Q: The target is a bacterial GIY-YIG domain-containing protein: MSQWFIYMVRTAKGALYTGITTDVARRFSEHQAGAPKGARSLRGKGPLELVFSVETADRATASKLEWQIKQWPRRQKEALIRGDVILPVSSRDAGV

The starting antibody Fv, numbered sequentially along each chain, is: VH: QVQLQESGPGLVKPSETLSLTCTVSGFSISDYGWHWVRQAPGKGLEWLGVIDLGGLTEYNTPFTSRLTISVDTSKNQFSLKLSSVTAADTAVYYCARLYQNALDHWGQGTLVTVSS VL: EIVLTQSPDFQSVTPKEKVTITCRASQSVSLNLHWYQQKPDQSPKLLIKHASTLHSGIPSRFSGSGSGTDFTLTINSLEAEDAATYYCQQTNRYPLTFGQGTKLEIK

Modelled complex:
Amino acid sequence: MSQWFIYMVRTAKGALYTGITTDVARRFSEHQAGAPKGARSLRGKGPLELVFSVETADRATASKLEWQIKQWPRRQKEALIRGDVILPVSSRDAGV
Amino acid sequence: QVQLQESGPGLVKPSETLSLTCTVSGFSISDYGWHWVRQAPGKGLEWLGVIDLGGLTEYNTPFTSRLTISVDTSKNQFSLKLSSVTAADTAVYYCARLYQNALDHWGQGTLVTVSS
Amino acid sequence: EIVLTQSPDFQSVTPKEKVTITCRASQSVSLNLHWYQQKPDQSPKLLIKHASTLHSGIPSRFSGSGSGTDFTLTINSLEAEDAATYYCQQTNRYPLTFGQGTKLEIK
Repeated sequence: MSQWFIYMVRTAKGALYTGITTDVARRFSEHQAGAPKGARSLRGKGPLELVFSVETADRATASKLEWQIKQWPRRQKEALIRGDVILPVSSRDAGV
Repeated sequence: QVQLQESGPGLVKPSETLSLTCTVSGFSISDYGWHWVRQAPGKGLEWLGVIDLGGLTEYNTPFTSRLTISVDTSKNQFSLKLSSVTAADTAVYYCARLYQNALDHWGQGTLVTVSS
Repeated sequence: EIVLTQSPDFQSVTPKEKVTITCRASQSVSLNLHWYQQKPDQSPKLLIKHASTLHSGIPSRFSGSGSGTDFTLTINSLEAEDAATYYCQQTNRYPLTFGQGTKLEIK
């Protein structure tokens, strides 16, 4: 049973990147190193900062949250980073 | 400065709906997640639920069928409705703000007694 | 659901002594564990957030430690005003949960 995480990285210019992974430390190190494994959108954008991460129930939950968060306005992403919002990371009914 | 104040009836009859309002001052209600927590006399704290950014709600499992949390942005208020109450719902009810991942501001609390 | 179990349930303590309260989570909550103080007839008050970060205005005699499943609140030199019930709380995932509480009384 792999543990899945959703995380966010901030670039030197302040842009935010959202991703999912089974190992946040490894994936962040790949982003910092750049090619070939670092995300193309992050290459040359250092220094990078890991500003958020949380474990989710499974990959499906991580993927759903990633898609939702990528749609959020910057203000809501910053609220998540500040801890003013808690993500529904369980696979149970997530509200509505 | 942020201030939270619970209001509503202190006595509710069994099977009826408990209705409380939290009035928020000092901040816009649209900027944070807002929580309800209760405490039965002599007992511990029990988290009830939250209304978050964009009106999204999460409820504690025992309450998913009975609890509704809503917001009125024009009055800077959020509310709790708990239907079909019994004596087990007698408690002090607190509203609270989530800030930096913790509940940093709490209302004074209001006792609601469920009694025939 | 993540169950938080505090120990002890109750402790009678002498002023100036060191007090330790533990909180154990049924599964990892990482650093998303917070401590609250509740005096009789008052609302809870945030003491420690993120396991070890002292909240603004809280005296430095309070400290917290731990990560994952095992957490500790320490009062390094108890004062009479510290007589209260203490709760841990996790915000790692919904539903948010509290420990059952630890009541401290002054001898």

A: All structures and binding outcomes here are computed, not measured.

Q: Would you expect VH Q100D to loosen the binder's hold?

A: Yes, the predicted hold loosens. VH Gln100, in CDR-H3, makes a backbone hydrogen bond to target Asp84, whereas the aspartate variant cannot be placed reliably. Repulsion between the two acids is a plausible cause. The starting design remains the baseline.

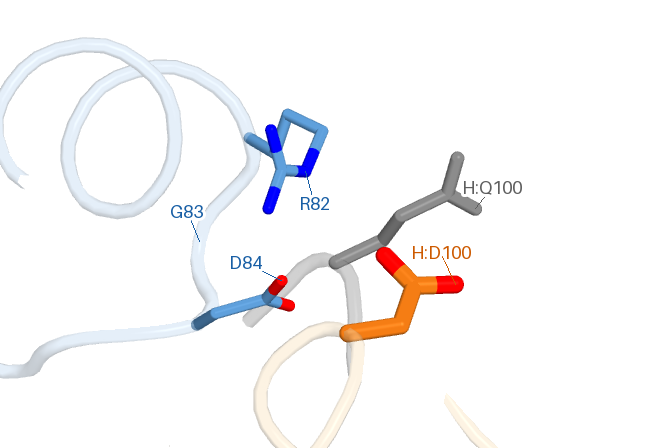
VH Q100D, with the old side chain in gray, the new in orange, and target Arg82, Gly83 and Asp84 in blue. Here and below, any dashes link polar atoms that lie close in one sampled model; the discussion ignores those that don't recur across predictions.

Q: If you tried VH E58V, what would you anticipate?

A: A large predicted improvement, making this the baseline. In CDR-H2, VH Glu58 forms a salt bridge with target Arg92; valine instead rests against target Pro88 and Asp93. The binder shifts, so that VH Leu53 and Leu56 meet target Trp72 and VH Ser30 gains a backbone hydrogen bond to target Gln76. Meanwhile, VH Tyr32 leaves target Asp84 and VH Leu98 leaves target Ile86. A compact nonpolar group may suit the proline ring well enough to outweigh the lost salt bridge.

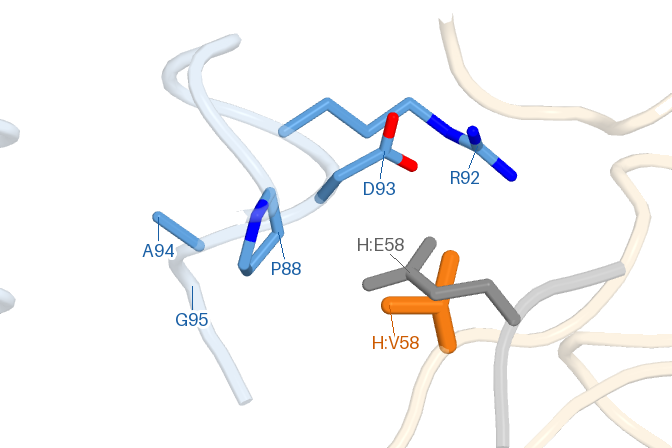
VH E58V beside target Pro88, Arg92 and Asp93.

Q: Does VH V58W improve binding, or is it a liability?

A: It's a predicted liability. Tryptophan still meets target Pro88 and Asp93, but the binder moves. VH Leu53 and Leu56 lose target Trp72, while VH Ser30 switches from target Gln76 to Arg75. The bulky ring probably fits less comfortably, and valine stays.

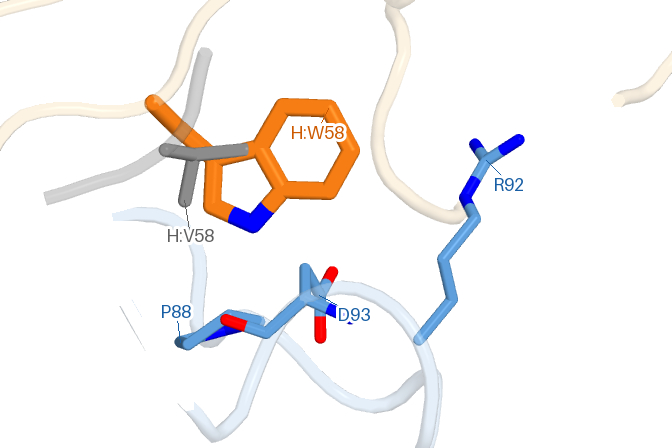
VH V58W with target Pro88, Arg92 and Asp93.

Q: Would you expect VH D52F+L53G to weaken the grip?

A: Yes, the modelled grip weakens. In CDR-H2, phenylalanine touches target Val85, as VH Asp52 does. Glycine makes a backbone hydrogen bond to target Gln76 but gives up VH Leu53's packing against target Trp72, Gln76 and Val85. The binder shifts, and VL Leu96 loses target Ile86. Removing the leucine side chain may be costly, though this round cannot separate the substitutions.

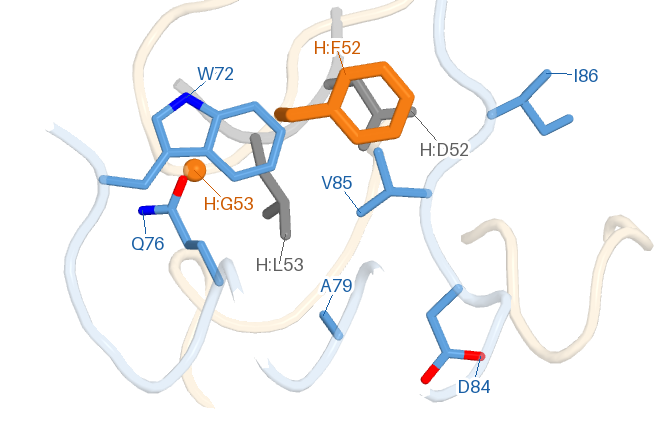
VH D52F+L53G near target Trp72, Gln76 and Val85.

Q: What would you anticipate from VH D52F+L98V?

A: A decline in predicted binding. Phenylalanine again lies against target Val85, while shortening VH Leu98 in CDR-H3 leaves only a glancing contact with target Asp84. VH Leu53 loses target Val85 and VL Thr91 loses target Ile86. New contacts, including VH Leu53 with target Pro73, apparently don't compensate. Either substitution could be responsible.

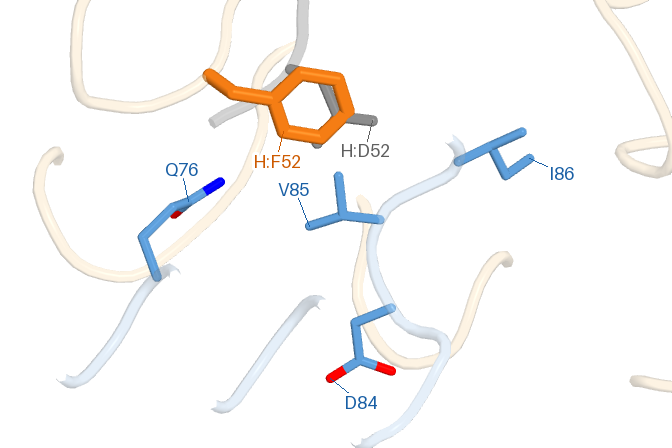
VH D52F with target Gln76, Asp84, Val85 and Ile86.

Q: Does VH Y59W + VL L96V help or hurt?

A: It's predicted to hurt badly, leaving no dependable bound arrangement. In the baseline, VH Tyr59 of CDR-H2 has no lasting target contact, and VL Leu96 of CDR-L3 presses against target Ile86. Valine might fall short of that isoleucine, or tryptophan might disturb its own loop.

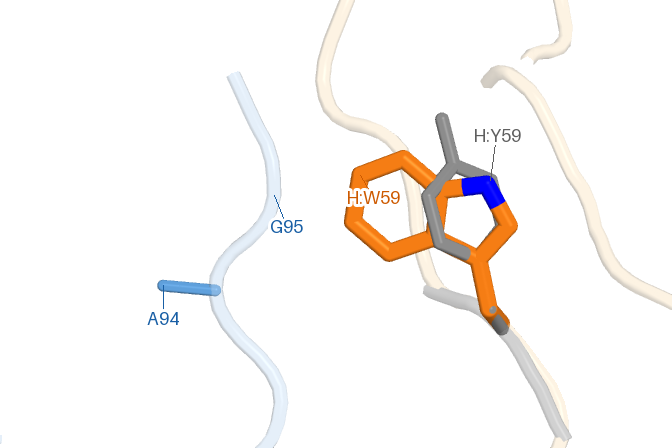
VH Y59W near target Ala94 and Gly95.

Q: Would VL Y94T loosen the hold?

A: Yes, the computed hold is far looser. VL Tyr94, in CDR-L3, hydrogen-bonds to the backbone of target Ile86 and lies along target Ile86, Leu87 and Pro88. With threonine, the binder's placement is uncertain. Threonine keeps a hydroxyl but presumably lacks the reach and broad packing surface that the ring provides.

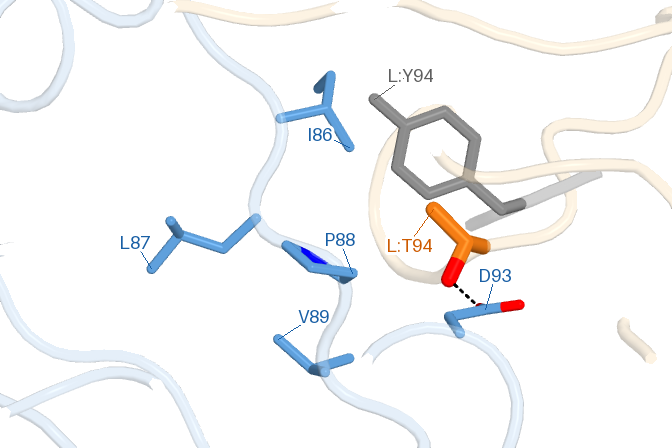
VL Y94T alongside target Ile86, Leu87 and Pro88.

Q: If you tried VH Q100Y, what outcome would you expect?

A: A predicted decline. Tyrosine preserves the backbone hydrogen bond to target Asp84 and adds packing against target Arg82. Elsewhere, VH Leu98 gains target Ile86 and VH Leu53 loses target Trp72. These mixed changes don't clearly explain the result.

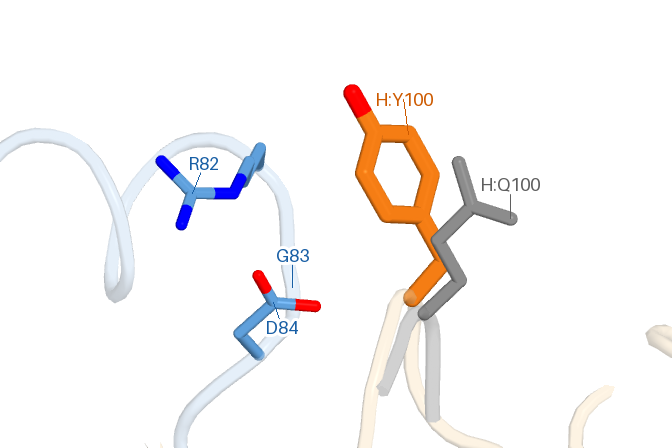
VH Q100Y beside target Arg82, Gly83 and Asp84.

Q: Is VH N101Q an improvement or a liability?

A: Neither; it's about neutral in the prediction, so the baseline stands. VH Asn101, in CDR-H3, only grazes target Gly83, Asp84 and Ile86. Glutamine settles against target Gly83, with a hydrogen bond between their backbones, and VH Tyr32 and Gly33 engage target Asp84. However, VH Leu53 and Leu56 release target Trp72, so gains and losses may cancel.

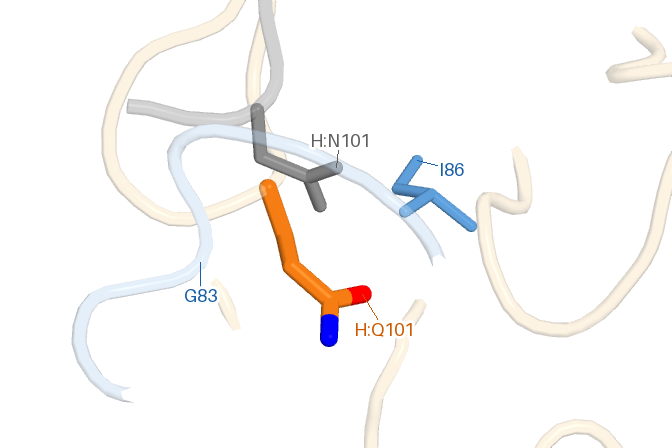
VH N101Q with target Gly83 and Ile86.

Q: Would you expect VH Q100H to loosen the hold?

A: No, the predicted hold is essentially unchanged, and glutamine stays. Histidine retains the backbone hydrogen bond to target Asp84 and also bonds to it through the side chain. That addition may earn little because both polar groups must give up bonds to water.

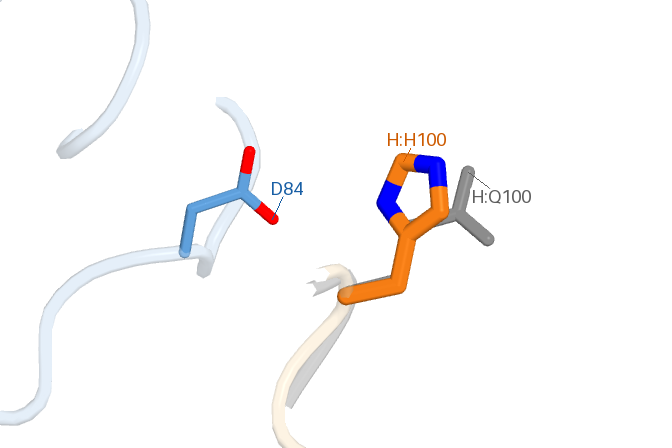
VH Q100H next to target Asp84.

Q: What outcome would you anticipate for VH N101E?

A: A predicted improvement, and it becomes the baseline. Where asparagine makes only faint contact, glutamate packs against target Ile86 and forms a backbone-to-backbone hydrogen bond with target Gly83. VH Ser30 moves to target Arg75, VH Tyr32 meets target Asp84 and VH Leu53 reaches target Ala79, while the leucine contacts with target Trp72 disappear. Glutamine makes the same backbone bond without benefit, so the negative charge may matter, although no salt bridge to it appears.

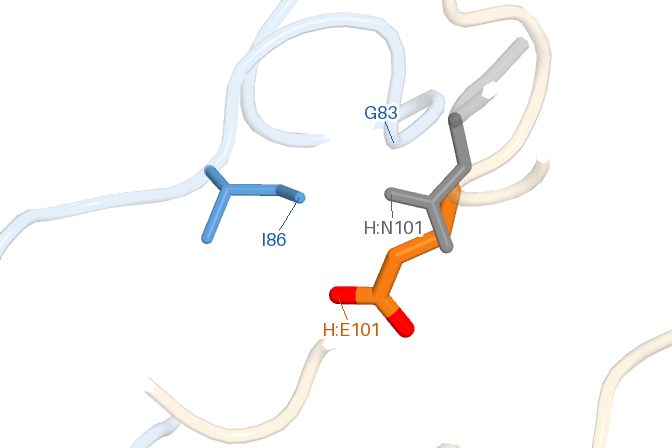
VH N101E with target Gly83 and Ile86.

Q: Does VH I29V+Y99R improve binding, or is it a liability?

A: It improves predicted binding, and both substitutions join the baseline. VH position 29, in CDR-H1, has no persistent target contact with either side chain. VH position 99, in CDR-H3, just brushes target Gly83 and Asp84 before and after. VH Thr61 also loses a hydrogen bond to target Arg92. Arginine might be attracted to target Asp84, but the contacts neither explain the gain nor single out a substitution.

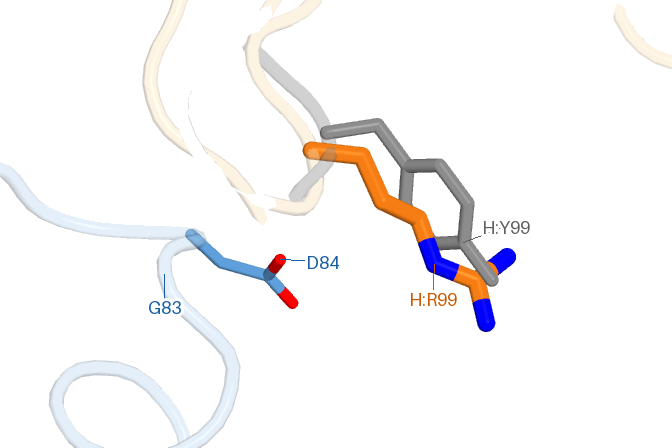
VH Y99R near target Gly83 and Asp84.

Q: Would VH L98N+E101Q weaken the grip?

A: Yes, the modelled grip weakens sharply. VH Leu98 spans target Asp84, Val85 and Ile86; asparagine trades that packing for a hydrogen bond to the backbone of target Asp84. VH Gln101 keeps the backbone bond with target Gly83, but its packing moves from there to target Ile86, and VH Ser30 loses target Arg75. Removing nonpolar surface and removing the charge could both contribute.

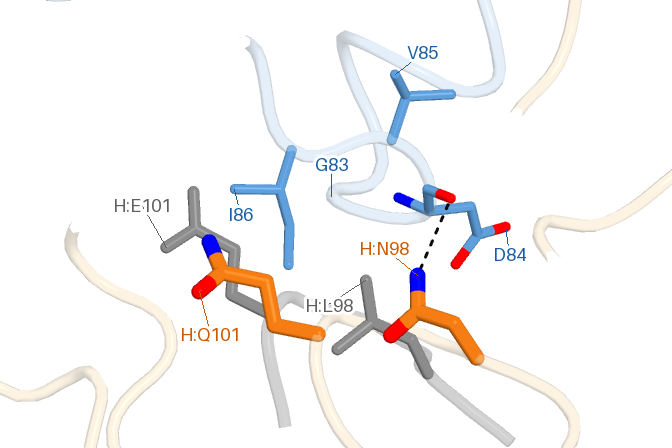
VH L98N+E101Q with target Gly83, Asp84, Val85 and Ile86.

Q: If you tried VH S30W, what would you expect?

A: Weaker predicted binding. VH Ser30, in CDR-H1, has a backbone hydrogen bond to target Arg75, which tryptophan merely skims. VH Leu53 also loses target Ala79, although VH Gly33 gains a backbone bond with target Asp84. The large ring may keep the binder from sitting closely against this helix.

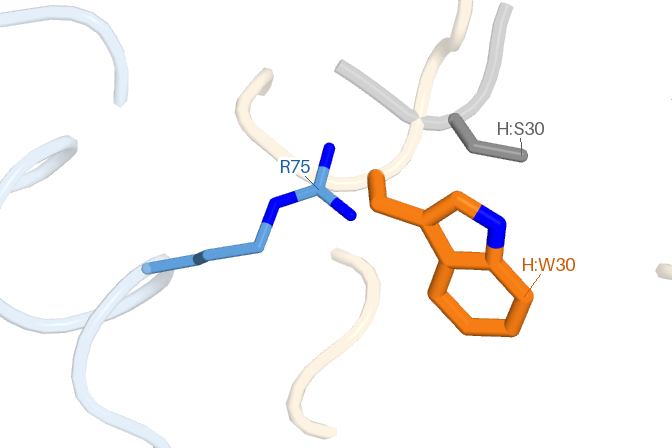
VH S30W beside target Arg75.

Q: Does VH D52Y help binding or hinder it?

A: It's predicted to hinder it. VH Asp52 now scarcely reaches target Val85, whereas tyrosine packs there and hydrogen-bonds to the backbone of target Ile86. Yet VH Leu53 loses target Ala79 and Val85, and VH Ser30 loses target Arg75. An aromatic ring here may displace neighboring contacts, which is consistent with both phenylalanine rounds.

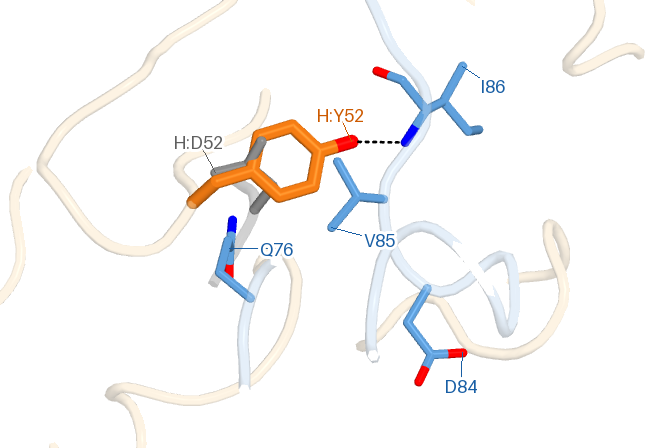
VH D52Y with target Gln76, Asp84, Val85 and Ile86.

Q: Would you expect VL Y94K+L96I to loosen the hold?

A: Yes, the predicted loss is large, and no trustworthy complex emerges. Both original residues contact target Ile86, with VL Tyr94 also bonding to its backbone and covering target Pro88. Flexible, charged lysine seems a poor replacement for that ring, echoing the threonine result, though isoleucine's different branching may contribute.

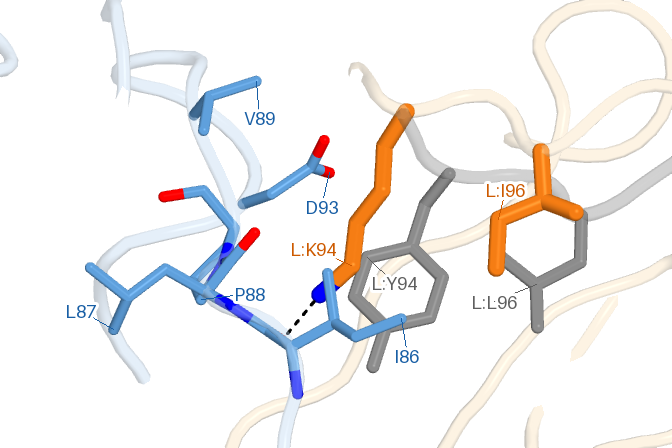
VL Y94K+L96I near target Ile86, Leu87 and Pro88.

Q: Which design comes out best overall?

A: The one carrying VH I29V+E58V+Y99R+N101E, which has a confidently modelled interface and is predicted to bind far better than the start: VH: QVQLQESGPGLVKPSETLSLTCTVSGFSVSDYGWHWVRQAPGKGLEWLGVIDLGGLTVYNTPFTSRLTISVDTSKNQFSLKLSSVTAADTAVYYCARLRQEALDHWGQGTLVTVSS VL: EIVLTQSPDFQSVTPKEKVTITCRASQSVSLNLHWYQQKPDQSPKLLIKHASTLHSGIPSRFSGSGSGTDFTLTINSLEAEDAATYYCQQTNRYPLTFGQGTKLEIK

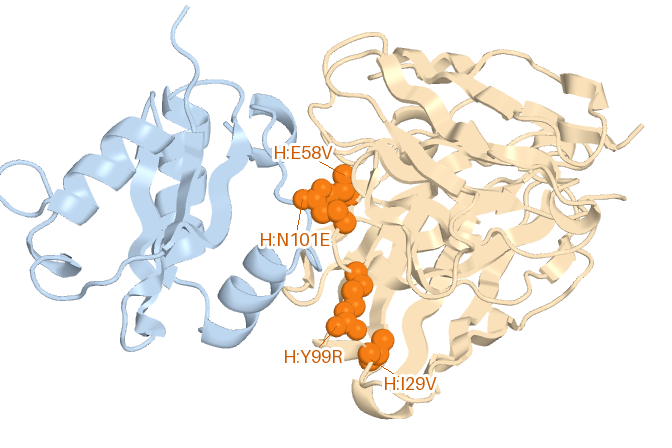
The whole final complex, with the target pale blue, the binder pale orange and side chains differing from the start as orange spheres.

Q: What does this target want from a binder?

A: The predictions favor nonpolar packing and backbone hydrogen bonds along the target loop from Gly83 to Val89. Target Ile86 is central, surrounded by VH Leu98 and VL Thr91, Tyr94 and Leu96, with the tyrosine supplying both a ring and a hydrogen bond. VH Gln100 and Glu101 make backbone bonds around target Gly83 and Asp84. Glutamine or histidine suits VH position 100, and glutamate is preferred at 101.

On the adjoining helix, they favor small VH Ser30 at target Arg75, which also forms a salt bridge with VH Asp31, and nonpolar VH Leu53 between target Ala79 and Val85. Compact valine is preferred at VH position 58, while VH Val29 and Arg99 are supported only as a pair.

They disfavor aromatic bulk at VH positions 30, 52 and 58, aspartate or tyrosine at VH position 100, and replacing VL Tyr94. The leucines at VH positions 53 and 98 and VL position 96 also look worth keeping, although that evidence comes only from paired substitutions.